# Nanobody side chains at a helical face of an ABM domain

The site on this ABM domain-containing protein from Paraburkholderia posed a problem of mixed chemistry. Its helices, with an adjoining strand and loops, presented aromatic and aliphatic side chains among polar and charged ones. A binder covering such a surface must bury the greasy parts while compensating polar groups for the water they lose.

Target sequence: MIRINTNGTEAWMIVAIGRFYLRADNISHFEAAWLRVCPLFTNKPGYRGHRLGPQCEDEGCYVLEVEWDSLDAQSAFMMHGDFQTFLHALWPYFSADPDLYHFEPLAQPSRFPAI

Starting nanobody (VHH): QVQLQESGGGLVQPGGSLRLSCAASGFTSGDIYDSWVRQAPGEGREWVSTIDVNTGSAYYADSVEGRFTIARDNVKNTLYLLMDSLKSDDTAVYYCARAVYRGLTTMKFYWGQGTQVTVSS

All structures and outcomes here were computed rather than measured, with binding assessed from the interfaces of predicted complexes. Each trial mutated the best design so far, called the incumbent, and was compared with it. Residues are numbered sequentially along each chain, without antibody conventions, and all mutations are in the binder.

## CDR3 and CDR2

Trial 1 made T105N in CDR3, and predicted affinity decreased. A branched hydroxyl side chain became an amide, but neither the start nor the variant could be placed reliably on the target, so no contact explained the drop.

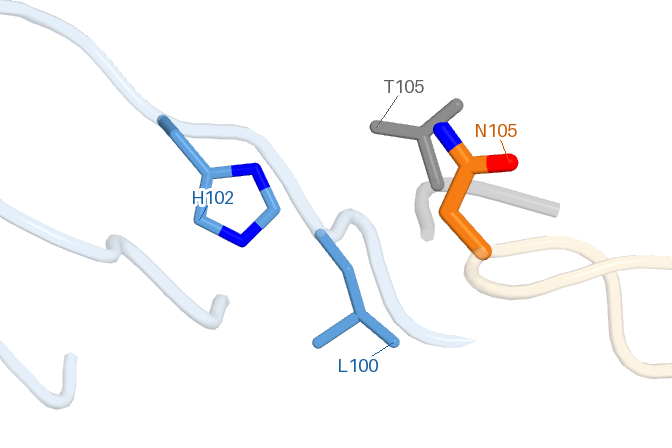
T105N near target L100 and H102, with the old side chain gray, the new one orange and target residues blue. These views use one predicted model apiece and draw its polar contacts as dashes; the discussion ignores those that don't recur across predictions.

With A97K in trial 2, computed binding went down. The mutation put a long, charged side chain in place of a methyl group at the base of CDR3, and the pose remained uncertain.

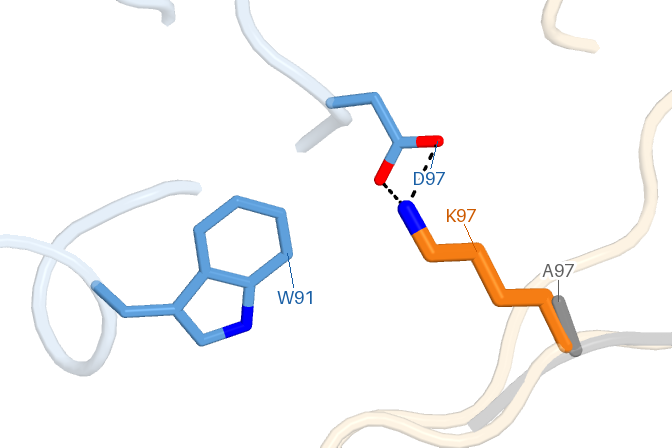
A97K with target W91 and D97, the old binder laid onto the new pose.

Trial 3 tested R98Y, which left predicted affinity about the same. Trading a positive charge for an aromatic ring in CDR3 did not settle the pose, and the start remained the incumbent.

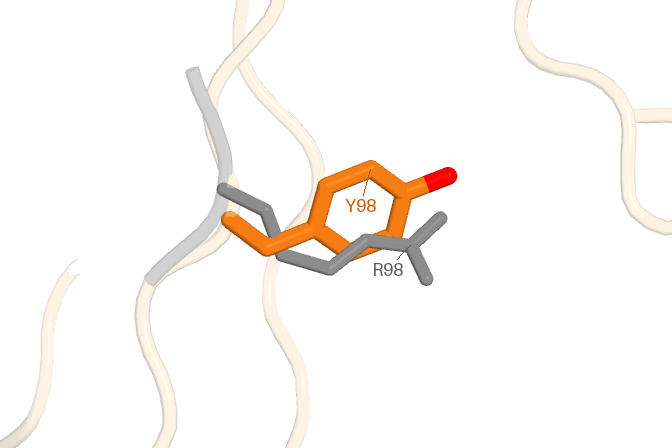
R98Y, with no target residue near enough to draw.

In trial 4, T50V in CDR2 left computed binding essentially unchanged. Valine kept threonine's branched shape without its hydroxyl, but there was no dependable complex in which to compare their contacts.

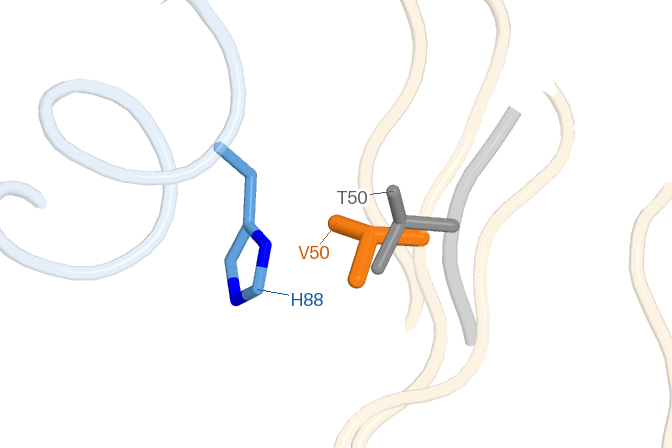
T50V beside target H88.

Trial 5 combined A97V+Y101G in CDR3, and predicted affinity decreased. One mutation added bulk, while the other removed a ring and allowed more backbone freedom. With the pose unresolved and both made together, neither could be singled out.

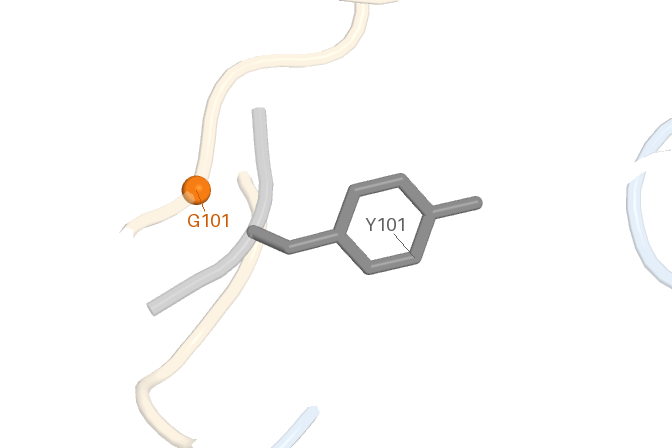
Y101G, with the old binder laid onto the new pose and no target residue in drawing range.

Trial 6 made T50N, and computed binding went down. Since valine had been tolerated, a branched shape may have suited this position, although no reliable pose supported that inference.

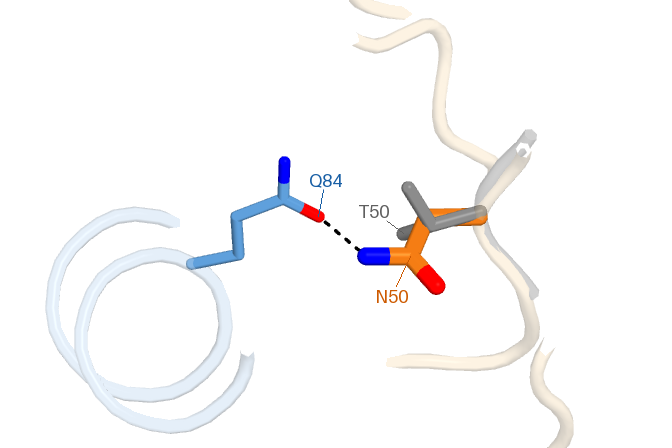
T50N with target Q84, the old binder superimposed on the new pose.

## CDR3 and the target helices

Trial 7 introduced A99R in CDR3, and predicted affinity increased greatly. The complex now had a well-defined pose, in which R99 hydrogen-bonded to target Q84 and H88 and lay against target W91. Arginine probably suited this mixed patch because it offered hydrogen-bond donors and a long packing surface, both absent from alanine. This variant became the incumbent.

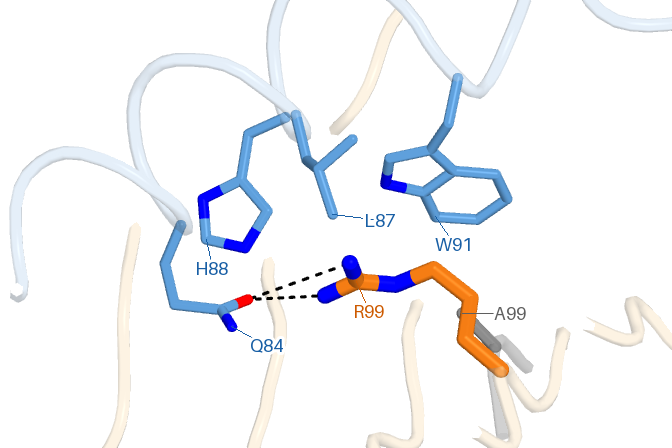
A99R among target Q84, L87, H88 and W91.

R99V followed in trial 8, and computed binding went down sharply. Valine still touched target W91, but the hydrogen bonds to target Q84 and H88 disappeared, as did the contact between binder Y59 and target H88. Nonpolar contact alone was apparently insufficient at position 99.

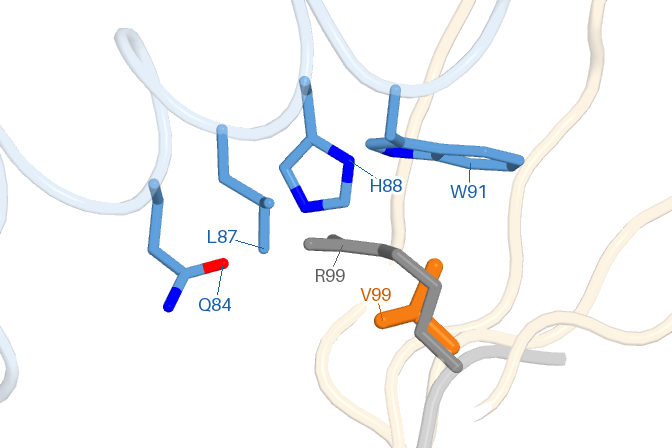
R99V facing target Q84, L87, H88 and W91.

In trial 9, L104A+F109R caused a large decrease in predicted affinity. In the incumbent's CDR3, L104 had nestled among target L71, S75, M78 and H102. Binder F109 had rested on target W91, F94 and P98, with a backbone hydrogen bond to target D97. The variant had no trustworthy pose. Shrinking one hydrophobic side chain and charging the other plausibly disrupted both patches, though their shares of the loss were not separated.

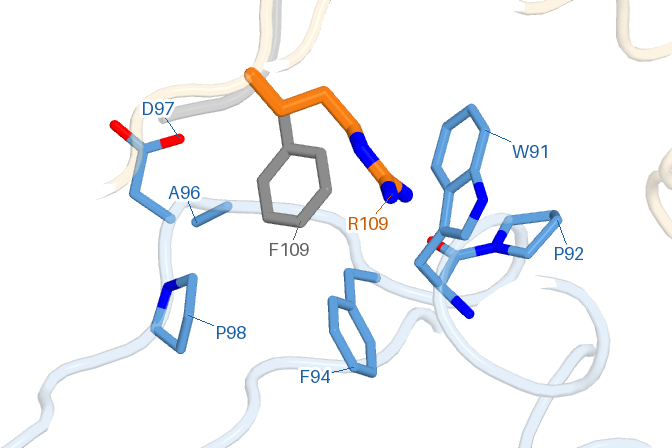
F109R with target W91, P92, F94, A96, D97 and P98, the variant laid onto the earlier design's pose.

## The CDR loops around target M78 to L87

Trial 10 placed D31R in CDR1, and computed binding stayed about level. Aspartate had made no consistent target contact, whereas arginine leaned on target M79. The added contact brought no evident benefit, and the incumbent was retained.

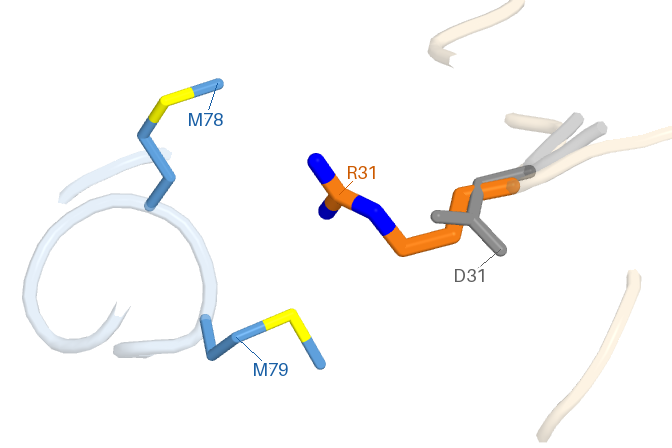
D31R near target M78 and M79.

With Y101P in trial 11, predicted affinity decreased steeply. The CDR3 tyrosine had lain against target F83 and L87, while the proline variant could not be positioned with confidence. Proline removed the aromatic ring, but it also restricted the backbone and lacked an amide hydrogen, so it may have distorted the loop.

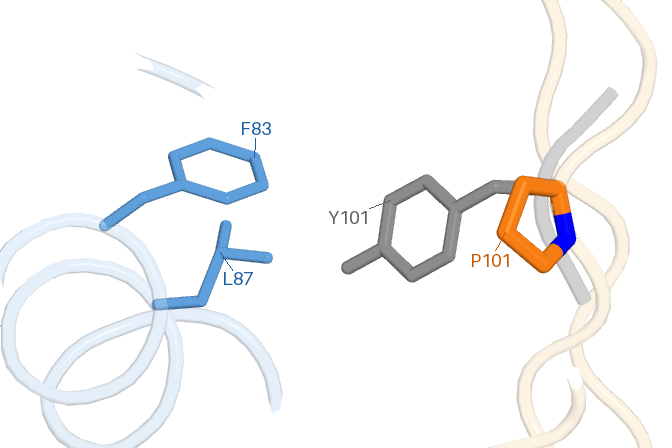
Y101P with target F83 and L87, the variant superimposed on the earlier design's pose.

Trial 12 paired D31R+A58T, and computed binding went up. R31 only grazed target M78 and M79, where aspartate had made no lasting contact, and CDR2 position 58 had no steady partner before or after. Since D31R alone had been neutral, the gain seemed to need A58T, either by itself or together with R31, but the contacts did not explain it. Both mutations joined A99R in the incumbent.

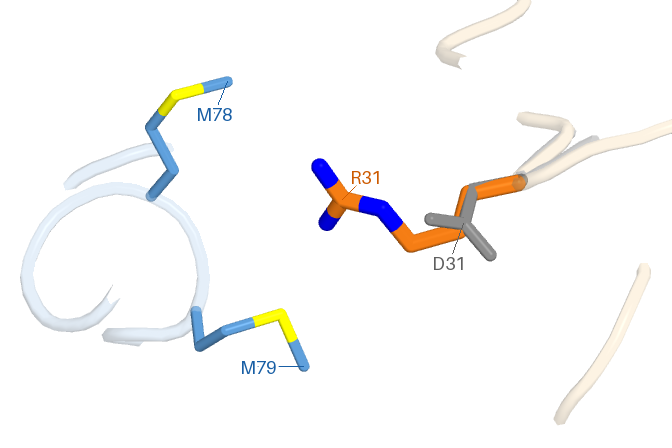
D31R alongside target M78 and M79.

Trial 13 tested R99N+L104Y, and predicted affinity decreased greatly. Binder R99 had engaged target Q84, H88 and W91, and binder L104 had occupied the patch around target M78. After the mutations, the pose became uncertain. Asparagine may have been too short or tyrosine too bulky, and this trial could not distinguish the two.

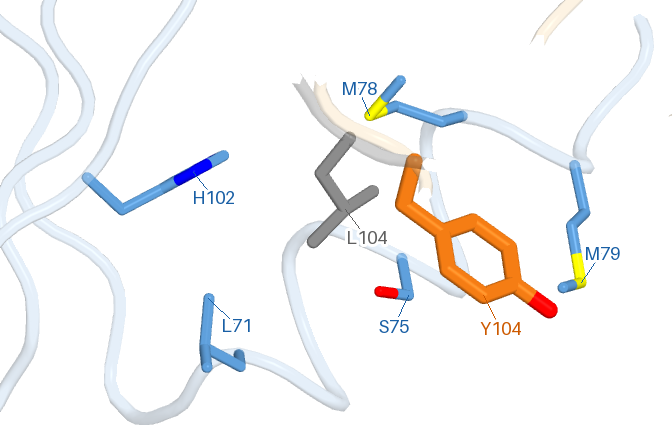
L104Y among target L71, S75, M78, M79 and H102.

In trial 14, Y101Q increased predicted affinity and was carried forward. Glutamine gave up tyrosine's packing against target F83 and L87 and merely brushed target M78, while binder M107 gained contact with target L87. Binder R99 lost its hydrogen bond to target H88 and its contact with target W91, and binder K108 lost a salt bridge to target D97.

With those losses, the contacts did not readily explain the gain. The ring was evidently dispensable, which suggested that proline, and perhaps glycine earlier, had been unfavorable through effects on the backbone.

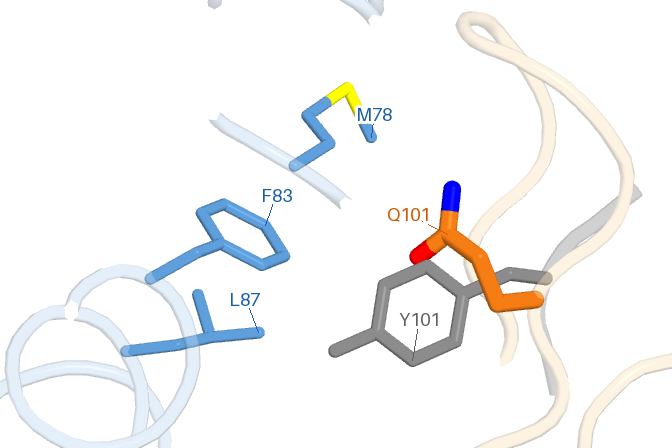
Y101Q near target M78, F83 and L87.

## Binder positions 99 and 52

Trial 15 made R99N alone, and computed binding went down. Arginine had hydrogen-bonded to target Q84 and pressed against target L87, whereas asparagine scarcely reached the latter. Binder Y59 also lost contact with target Q84. New packing of binder R31 on target M79 and binder M107 on target F83 did not compensate, suggesting that position 99 needed reach as well as polarity.

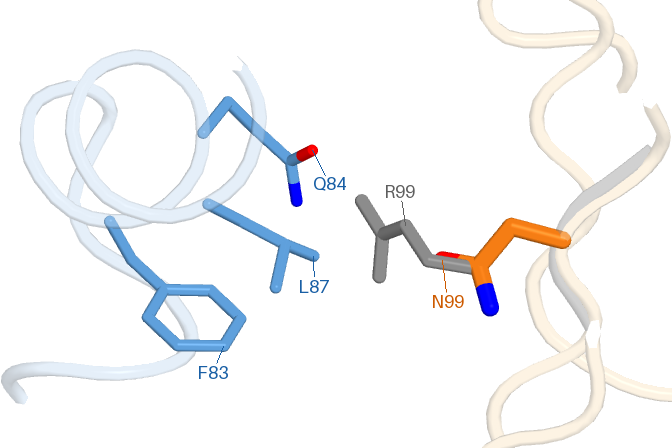
R99N with target F83, Q84 and L87.

Trial 16 combined D52N+R99V, and predicted affinity decreased sharply. CDR2 position 52 had no stable target contact in either form. V99 touched target W91 in place of arginine's contacts with target Q84 and L87, and binder K108 lost its packing on target D97. Binder R31 gained a hydrogen bond to the backbone of target M78 and contact with target M79, while binder M107 reached target F83. The drop resembled that from R99V alone, although a contribution from D52N could not be excluded.

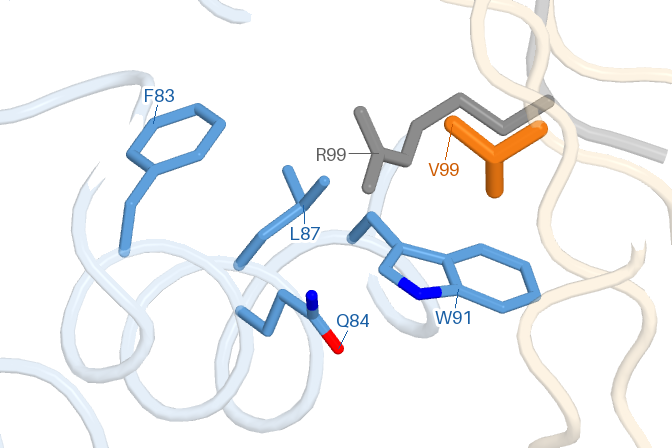
R99V with target F83, Q84, L87 and W91.

## The whole interface

The best design came from trial 14 and carried D31R+A58T+A99R+Y101Q. Its predicted affinity was far higher than the start's, and its interface was modelled with confidence.

Final sequence: QVQLQESGGGLVQPGGSLRLSCAASGFTSGRIYDSWVRQAPGEGREWVSTIDVNTGSTYYADSVEGRFTIARDNVKNTLYLLMDSLKSDDTAVYYCARRVQRGLTTMKFYWGQGTQVTVSS

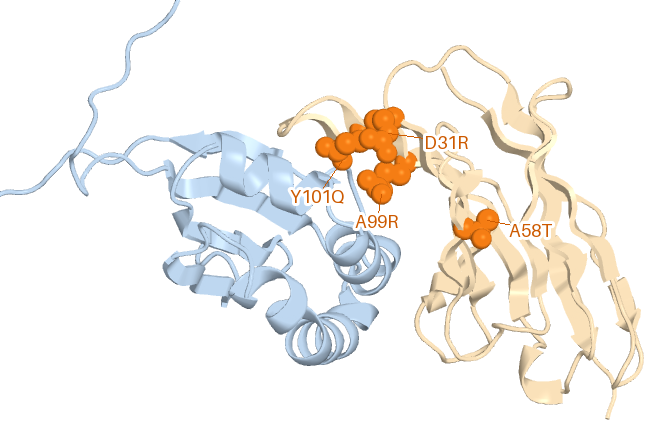
The final complex, with the target pale blue, the binder pale orange and side chains that differ from the start as orange spheres.

The predictions most clearly favored a long hydrogen-bond donor at binder position 99. Arginine there bonded to target Q84 and lay along target L87, and it outperformed alanine, valine and asparagine. They also favored glutamine over tyrosine at 101, and T58 together with R31, for reasons the contacts left open.

Around target Q84 and H88, the final model combined hydrogen bonds with aromatic packing. Binder Y33 bonded to the glutamine and binder T50 to the histidine, while binder Y59 touched both and binder W47 covered the histidine.

Much of the remaining interface was nonpolar. Target W91 was surrounded by binder S35, V37, A97, F109 and W111, with F109 also meeting target F94 and P98 and making a backbone hydrogen bond to target D97. Binder L104 covered target S75, M78 and H102, and binder M107 spanned target L87, P98 and L100. Many of these positions were never varied, so their roles rested on the model alone.

Overall, the predictions favored keeping R99 and hydrophobic side chains at 104 and 109, although those two were changed only in double mutants. They argued against short side chains at 99, proline at 101 and the L104A+F109R pair. More tentatively, given the uncertain poses, they also disfavored lysine at 97 and asparagine at 50 or 105.